Side-chain requirements of a nanobody against an ABM domain-containing protein

A binder to this site on an ABM domain-containing protein from unclassified Nitrospirota faced two kinds of chemistry. A helix presented phenylalanine, valine and methionine beside a positively charged lysine, while the adjoining loops carried polar groups and a glutamate. Covering the nonpolar surface meant also accommodating neighbours that are costly to remove from water.

Target sequence: MFAGFQTFECKQGKKFEMVMLWNSAILPELAKQSGCKGGLLLVDPESNKCMGIELWDDDVAASSFDTNGSFQKLAAKLTPVVTAPPERRQLQVMAQNVTQGT

Starting nanobody (VHH) sequence: EVQLQESGGGLVQAGGSLRLSCAASGRTSSIVENGWFRQAPGKEREFVAEISRSGGSIYYADSVKGRFTISRDNAKNTVYLQMNSLKPEDTAVYYCAALASLSPPGLYWGQGTQVTVSS

Modelled complex:
Amino acid sequence: MFAGFQTFECKQGKKFEMVMLWNSAILPELAKQSGCKGGLLLVDPESNKCMGIELWDDDVAASSFDTNGSFQKLAAKLTPVVTAPPERRQLQVMAQNVTQGT
Amino acid sequence: EVQLQESGGGLVQAGGSLRLSCAASGRTSSIVENGWFRQAPGKEREFVAEISRSGGSIYYADSVKGRFTISRDNAKNTVYLQMNSLKPEDTAVYYCAALASLSPPGLYWGQGTQVTVSS
């Protein structure tokens, strides 16, 4: 299992719009990606710093998201609400205890 | 979970004032950001104001700056929107909103309160 991991800063006054954008556009489009196992938006309650996390079945699924232009298209949707383009990494998941929910 | 209830809406003359309240109940310690939105008939819901849990970060839409003030009383779990110098274009249903770290996480809305500004 691989994780896509991006960090970015939400523009001042855009926290609600950030969450709305993730719920209405980012997360639904992630759900359509082959091998995507889920996505998270994390928001620091003490700052404007945010993190996006998505989980992938394997390194091929994770790499395809970057190389087929899909990540770039989704990251472009964030332009109105972020101060700069997200910084992205892919990391291998070596341990987990995530309860699958609805 | 978290329930939000707006109050204080009504009919007011142009140039008048109203104060909206948003009372939160349930797991209110999970709220990290509060806000106000509004929706006029035939228009999309638009951002009005937001305030951080601490009250240290406050933002307004350009259309309301200098006329509206958001504030909070954490002891009462209540957020306020003081609306001054009201205009007919301020007529809308006003919604209280919260971002909360719950299950499910994210965005919570009140049911809305009508504000009508007559000329």
């Amino acid at each position: 299992m691989f994780a896509g991991f991006q960090t970015f800063e939400c523009k001042q006054g855009k926290k609600f719009e950030m969450v709305m954008l993730w719920n209405s556009a980012i997360l639904p489009e992630l759900a359509k990606q082959s091998g995507c196992k889920g996505g998270l938006l994390l928001v620091d309650p003490e700052s404007n710093k945010c993190m996006g996390i998505e989980l992938w079945d394997d390194d091929v699924a994770a790499s395809s998201f970057d190389t087929n232009g899909s990540f770039q298209k989704l990251a472009a949707k964030l332009t109105p609400v972020v101060t700069a383009p997200p910084e992205r990494r892919q990391l291998q998941v070596m341990a987990q205890n995530v309860t699958q929910g609805t | 979970e978290v329930q939000l209830q707006e109050s204080g809406g009504g009919l007011v003359q142009a140039g008048g004032s109203l104060r909206l309240s948003c009372a939160a109940s349930g797991r209110t310690s999970s709220i990290v950001e509060n806000g106000w939105f509004r929706q006029a008939p035939g228009k999309e819901r638009e951002f009005v104001a937001e305030i951080s849990r601490s009250g240290g970060s406050i933002y307004y839409a350009d259309s309301v700056k200098g006329r509206f003030t958001i504030s909070r009383d954490n002891a009462k779990n209540t957020v306020y929107l003081q609306m001054n110098s009201l205009k007919p274009e301020d007529t809308a249903v006003y919604y209280c909103a919260a971002l909360a770290s719950l299950s499910p996480p994210g965005l919570y809305w009140g049911q809305g309160t009508q504000v009508t500004v007559s000329s």

All structures and binding effects described here were inferred by computation, and none was observed experimentally. Residues are numbered sequentially along each chain, without an antibody numbering scheme.

In the starting model, binder Glu33, Phe37, Glu50, Ala97, Leu99 and Leu107 surrounded target Phe16, and binder Tyr59 lay against target Gln12 and Gly13. Each candidate was made from the running best, initially this design, and compared with it.

The first candidate combined S57Y in CDR2 with P105K in CDR3 and ranked better. Neither original residue had engaged the target consistently. Tyr57 now rested against target Glu46 and Ser47 and hydrogen-bonded to Asn48, as suits a ring tipped with a hydroxyl, while Lys105 made a backbone hydrogen bond with target Asn23. Binder Ser52 and Ser54 also gained hydrogen bonds to target Glu46, although some packing around the helix was lost. The comparison could not separate the substitutions, and both were carried forward.

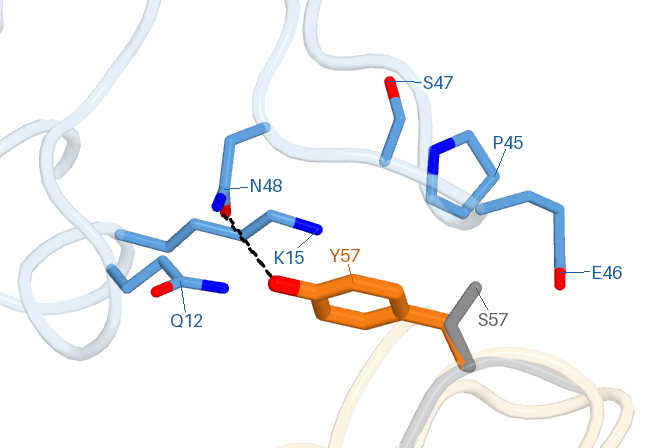
S57Y is shown with the old binder laid onto the new pose, the old side chain gray, the new one orange, and target residues including Glu46, Ser47 and Asn48 blue. Throughout, dashed lines are the polar contacts of just the one model drawn; the text goes by what most predictions agree on, which may be fewer bonds.

L107M in CDR3 left predicted binding about the same. Methionine preserved the leucine's contact with target Phe16 and also reached Met20, but this extra nonpolar contact brought no evident benefit, and leucine stayed.

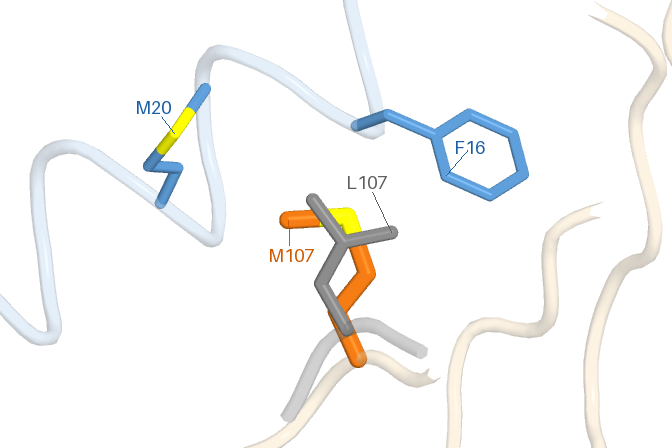
L107M is shown with target Phe16 and Met20.

Pairing G35W in CDR1 with Y59H in CDR2 produced a large predicted loss. Gly35 had only grazed target Phe16, whereas tryptophan pressed against Lys15 and Phe16, both of which binder Leu99 ceased to contact. His59 hydrogen-bonded to target Gln12 but gave up the tyrosine's contact with Gly13. The bulky indole may have displaced Leu99, though either substitution could have contributed.

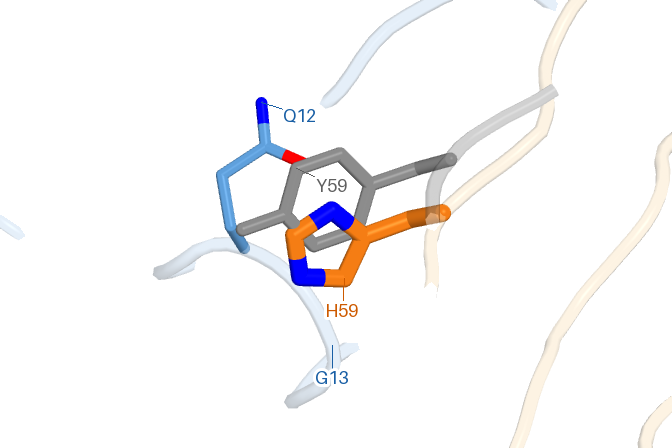
Y59H appears beside target Gln12 and Gly13.

The candidate carrying E33D in CDR1 and Y57H ranked worse. Aspartate maintained the salt bridge that Glu33 made with target Lys15. Histidine, however, only brushed target Glu46 and Ser47 and lacked the hydrogen bond to Asn48. This suggested that the smaller ring fitted the loop less well, without excluding a cost from the shorter acid.

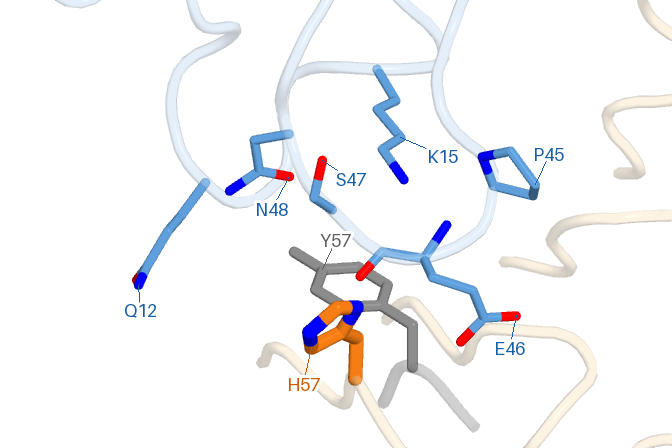
Y57H is drawn with target residues including Glu46, Ser47 and Asn48.

With K105Y, the ranking was essentially unchanged. The backbone hydrogen bond to target Asn23 gave way to a marginal contact, and binder Glu33 gained contact with target Phe16. Lysine was retained, although neither its charge nor that bond appeared essential.

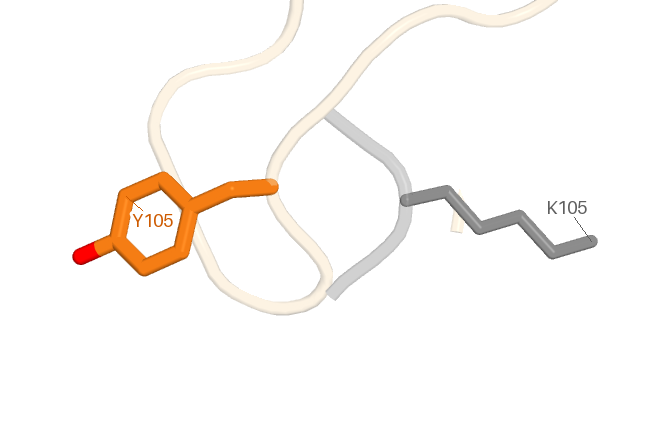
K105Y is shown with the old binder superimposed on the new pose.

G106R in CDR3 was predicted to weaken binding. Glycine had sat at the edge of target Val19 and Asn23, while arginine found no lasting partner, and binder Leu99 lost contact with target Lys15. The loop may have depended on glycine's small size or backbone freedom.

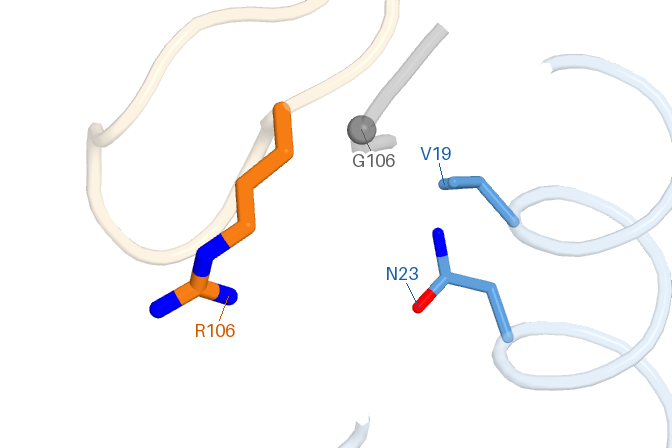
G106R appears with target Val19 and Asn23.

A97W, at the base of CDR3, ranked worse. Tryptophan touched target Phe16 as alanine had, but binder Leu99 lost that contact while binder Trp109 acquired it. The larger side chain seemed to rearrange the packing around the phenylalanine unfavorably.

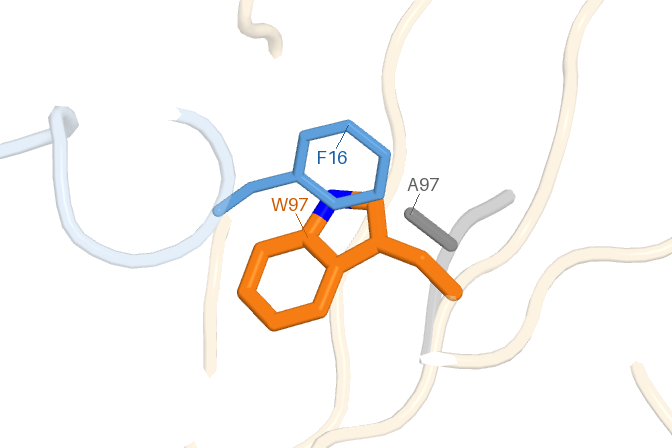
A97W is shown beside target Phe16.

A candidate with S52L in CDR2 and P104Q in CDR3 was expected to be a weaker binder. Leucine replaced the serine's hydrogen bond to target Glu46 with packing against Pro45 and Glu46. Binder Ser54 lost its bond as well, and binder Tyr57 came away from target Glu46 and Ser47. Gln104 lacked the proline's faint contact with target Asn23. Depriving a carboxylate of its hydroxyl partners was a plausible cost, but the removal of proline could also have mattered.

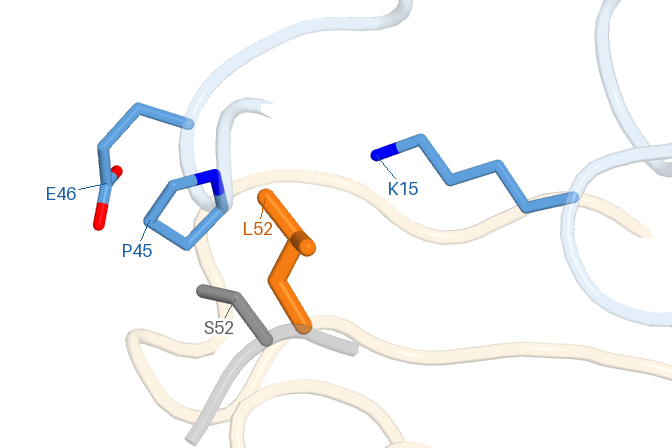
S52L is drawn with target Lys15, Pro45 and Glu46.

P104H alone gave a predicted loss. Histidine made no stable contact where proline had skimmed target Asn23, and binder Leu99 separated from target Lys15. Because proline touched so little, its value probably lay in restraining the shape of CDR3.

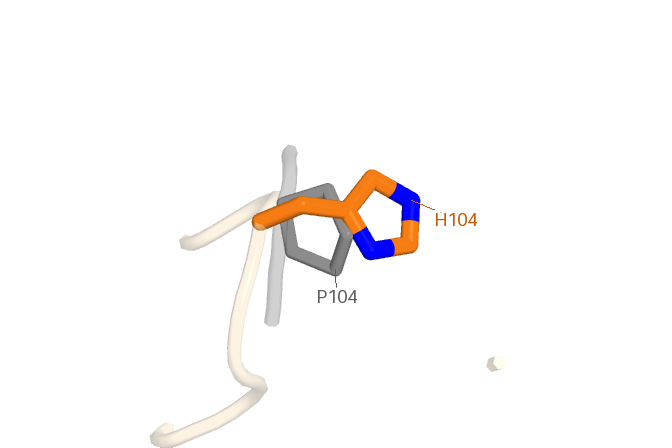
P104H is shown with the old binder overlaid on the new pose.

G35L together with K105Y ranked worse. Leucine made fuller contact with target Phe16 than glycine had, and binder Trp109 again met that ring, while Tyr105 lost the backbone bond to target Asn23. Since K105Y alone had been neutral, added bulk at position 35 was the likelier cause.

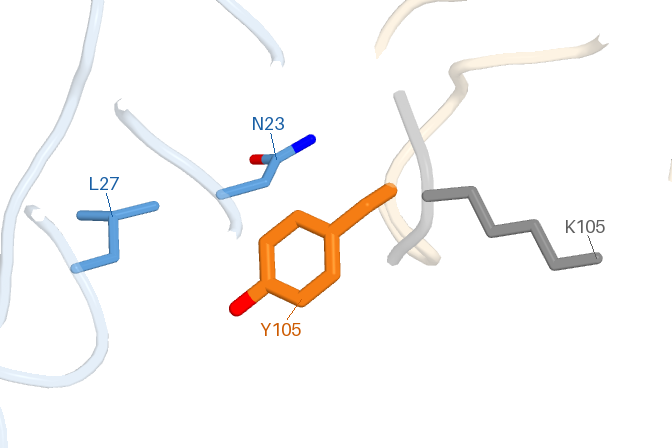
K105Y appears with target Asn23 and Leu27.

Y57V was predicted to weaken binding. Valine scarcely reached target Glu46 and reproduced neither the tyrosine's contact with Ser47 nor its hydrogen bond to Asn48. The bond from binder Ser52 to target Glu46 also disappeared. This single substitution supported the inference that the target loop favored tyrosine's length and polar tip.

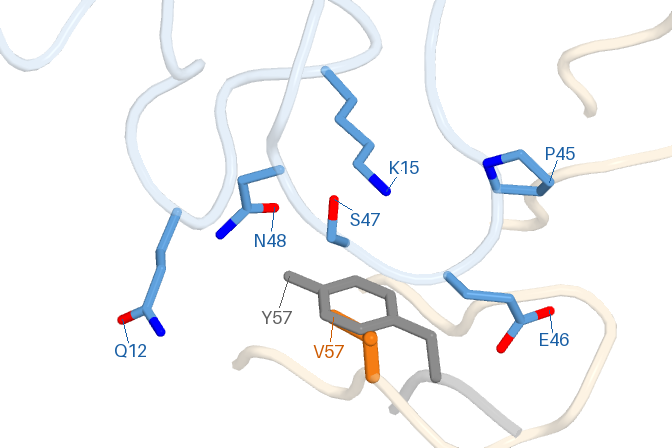
Y57V is shown with target residues including Glu46, Ser47 and Asn48.

Combining S54H in CDR2 with S103L in CDR3 led to a predicted loss. In place of the serine's hydrogen bond, His54 leaned on target Glu46 and made a backbone hydrogen bond with it, and binder Tyr57 lost contact with target Ser47. Position 103 had no steady partner before or after. Crowding at the loop or an exposed leucine might have been responsible.

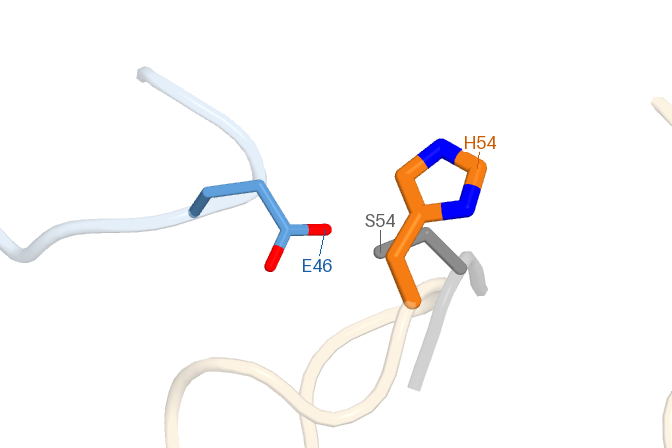
S54H is drawn beside target Glu46.

The E33K candidate ranked far worse. Glutamate had formed a salt bridge with target Lys15, and the substitution put a positive charge close to that same lysine. Although Lys33 lay against target Lys15 and Phe16, repulsion most likely outweighed the packing.

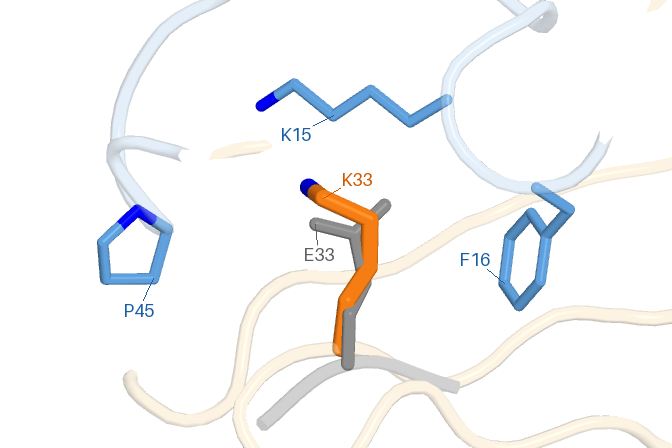
E33K appears with target Lys15, Phe16 and Pro45.

L107V was predicted to strengthen binding. Leucine had contacted only target Phe16, whereas valine met Phe16, Val19 and Met20. Binder Trp109 also reached target Met20, and binder Glu33 added packing against target Lys15. The compact, branched side chain may have let the helix settle more closely against the nanobody. This candidate became the running best.

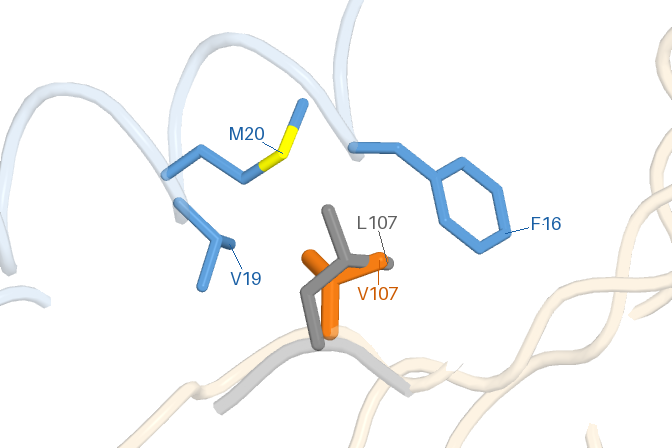
L107V is shown with target Phe16, Val19 and Met20.

Y59T with G106R was expected to give a weaker binder. Threonine kept the contact with target Gln12 but no longer covered Gly13, whose lack of a side chain suits the approach of a flat ring. Arg106 now reached target Val19, yet binder Leu99 again lost target Lys15. A new backbone bond from binder Tyr60 to target Gln12 did not compensate. As G106R had already been unfavorable alone, the threonine's effect remained uncertain.

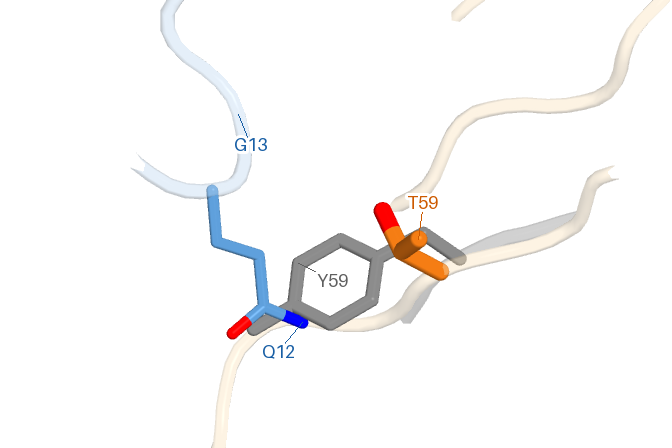
Y59T is drawn with target Gln12 and Gly13.

E33A and the CDR3 substitution A100V together yielded a predicted gain. Ala33 surrendered the salt bridge to target Lys15 and only grazed Phe16, but binder Glu50 in CDR2 took over the pairing with that lysine. Neither alanine nor valine at position 100 held a target contact. Glu50 may have been the better-placed counter-charge, or valine may have influenced the loop indirectly. Both substitutions entered the running best.

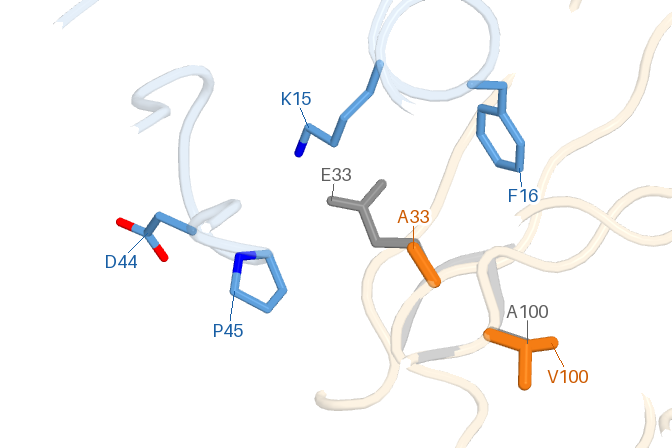
E33A and A100V appear with target Lys15, Phe16, Asp44 and Pro45.

L99I in CDR3 ranked about level with the running best. Both isomers contacted target Lys15, Phe16 and Val19, suggesting that nonpolar bulk mattered more here than the position of the branch. Leucine was kept.

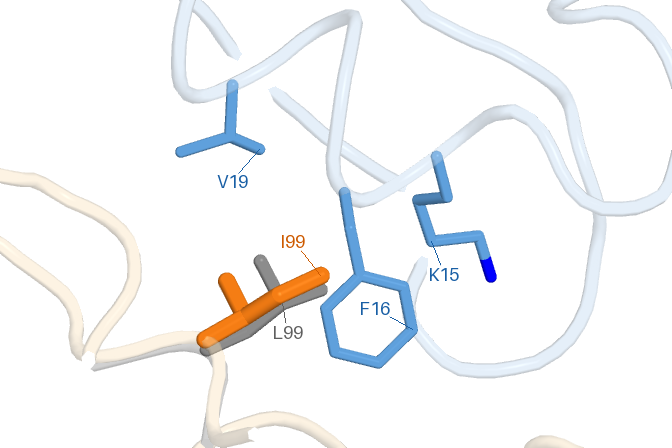
L99I is shown with target Lys15, Phe16 and Val19.

G35F resulted in a predicted loss. The new ring lay against target Phe16, which glycine had hardly touched, and binder Trp109 switched from target Met20 to Phe16. Together with the tryptophan and leucine candidates, this implied that the space left by glycine helped accommodate the target's ring.

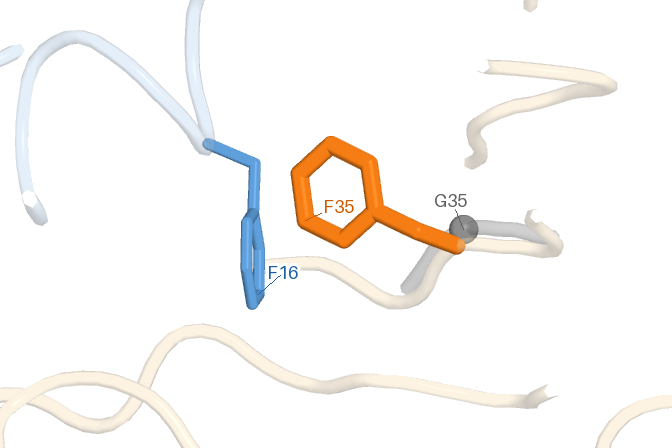
G35F is drawn beside target Phe16.

K105N made no appreciable difference to the ranking and was not adopted. Lysine by then only skirted target Asn23, and asparagine was similarly peripheral to Met20 and Asn23. Binder Val107 lost contact with target Val19 while binder Val32 gained target Pro45, with no evident net effect.

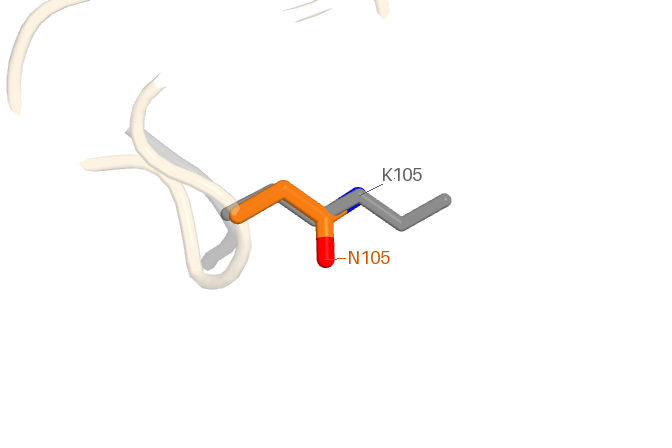
The binder's K105N substitution is shown in close-up.

The best design overall therefore carried E33A, S57Y, A100V, P105K and L107V. It ranked far better than the starting nanobody, and its interface was predicted with confidence.

Final sequence: EVQLQESGGGLVQAGGSLRLSCAASGRTSSIVANGWFRQAPGKEREFVAEISRSGGYIYYADSVKGRFTISRDNAKNTVYLQMNSLKPEDTAVYYCAALVSLSPKGVYWGQGTQVTVSS

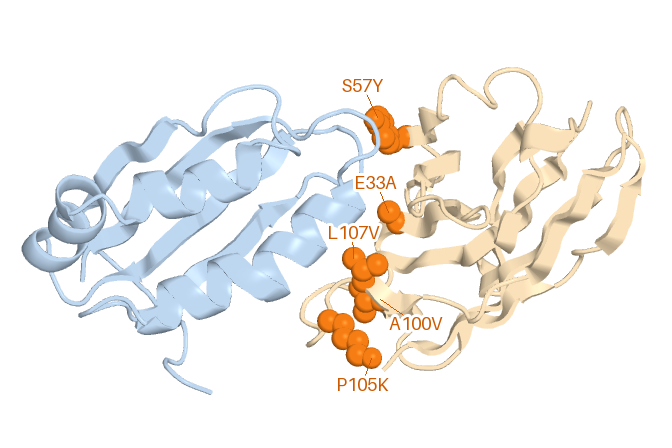
The final complex is shown with the target pale blue, the binder pale orange, and the side chains that differ from the start as orange spheres.

Against the target helix, the predictions favored a nonpolar surface that left room for Phe16. Binder Phe37, Ala97, Leu99 and Val107 enclosed that ring, with the last two extending to target Val19, and binder Val107 and Trp109 covering target Met20. Glycine was preferred at position 35, alanine over tryptophan at 97, and valine at 107, while leucine and isoleucine served about equally at 99. Target Lys15 was best matched by an acidic partner, finally binder Glu50.

At the target loops, the predictions favored small hydroxyl side chains at binder positions 52 and 54 for Glu46, and tyrosine at 57 to span Glu46 and Ser47 and hydrogen-bond to Gln12 and Asn48. Binder Tyr59 and Phe47 covered target Gly13. Binder position 105 tolerated varied side chains, whereas Pro104 and Gly106 were best preserved. The changes to avoid were a positive charge at binder position 33 and added bulk at 35 or 97, all of which were predicted to weaken binding even though they made contact with the target.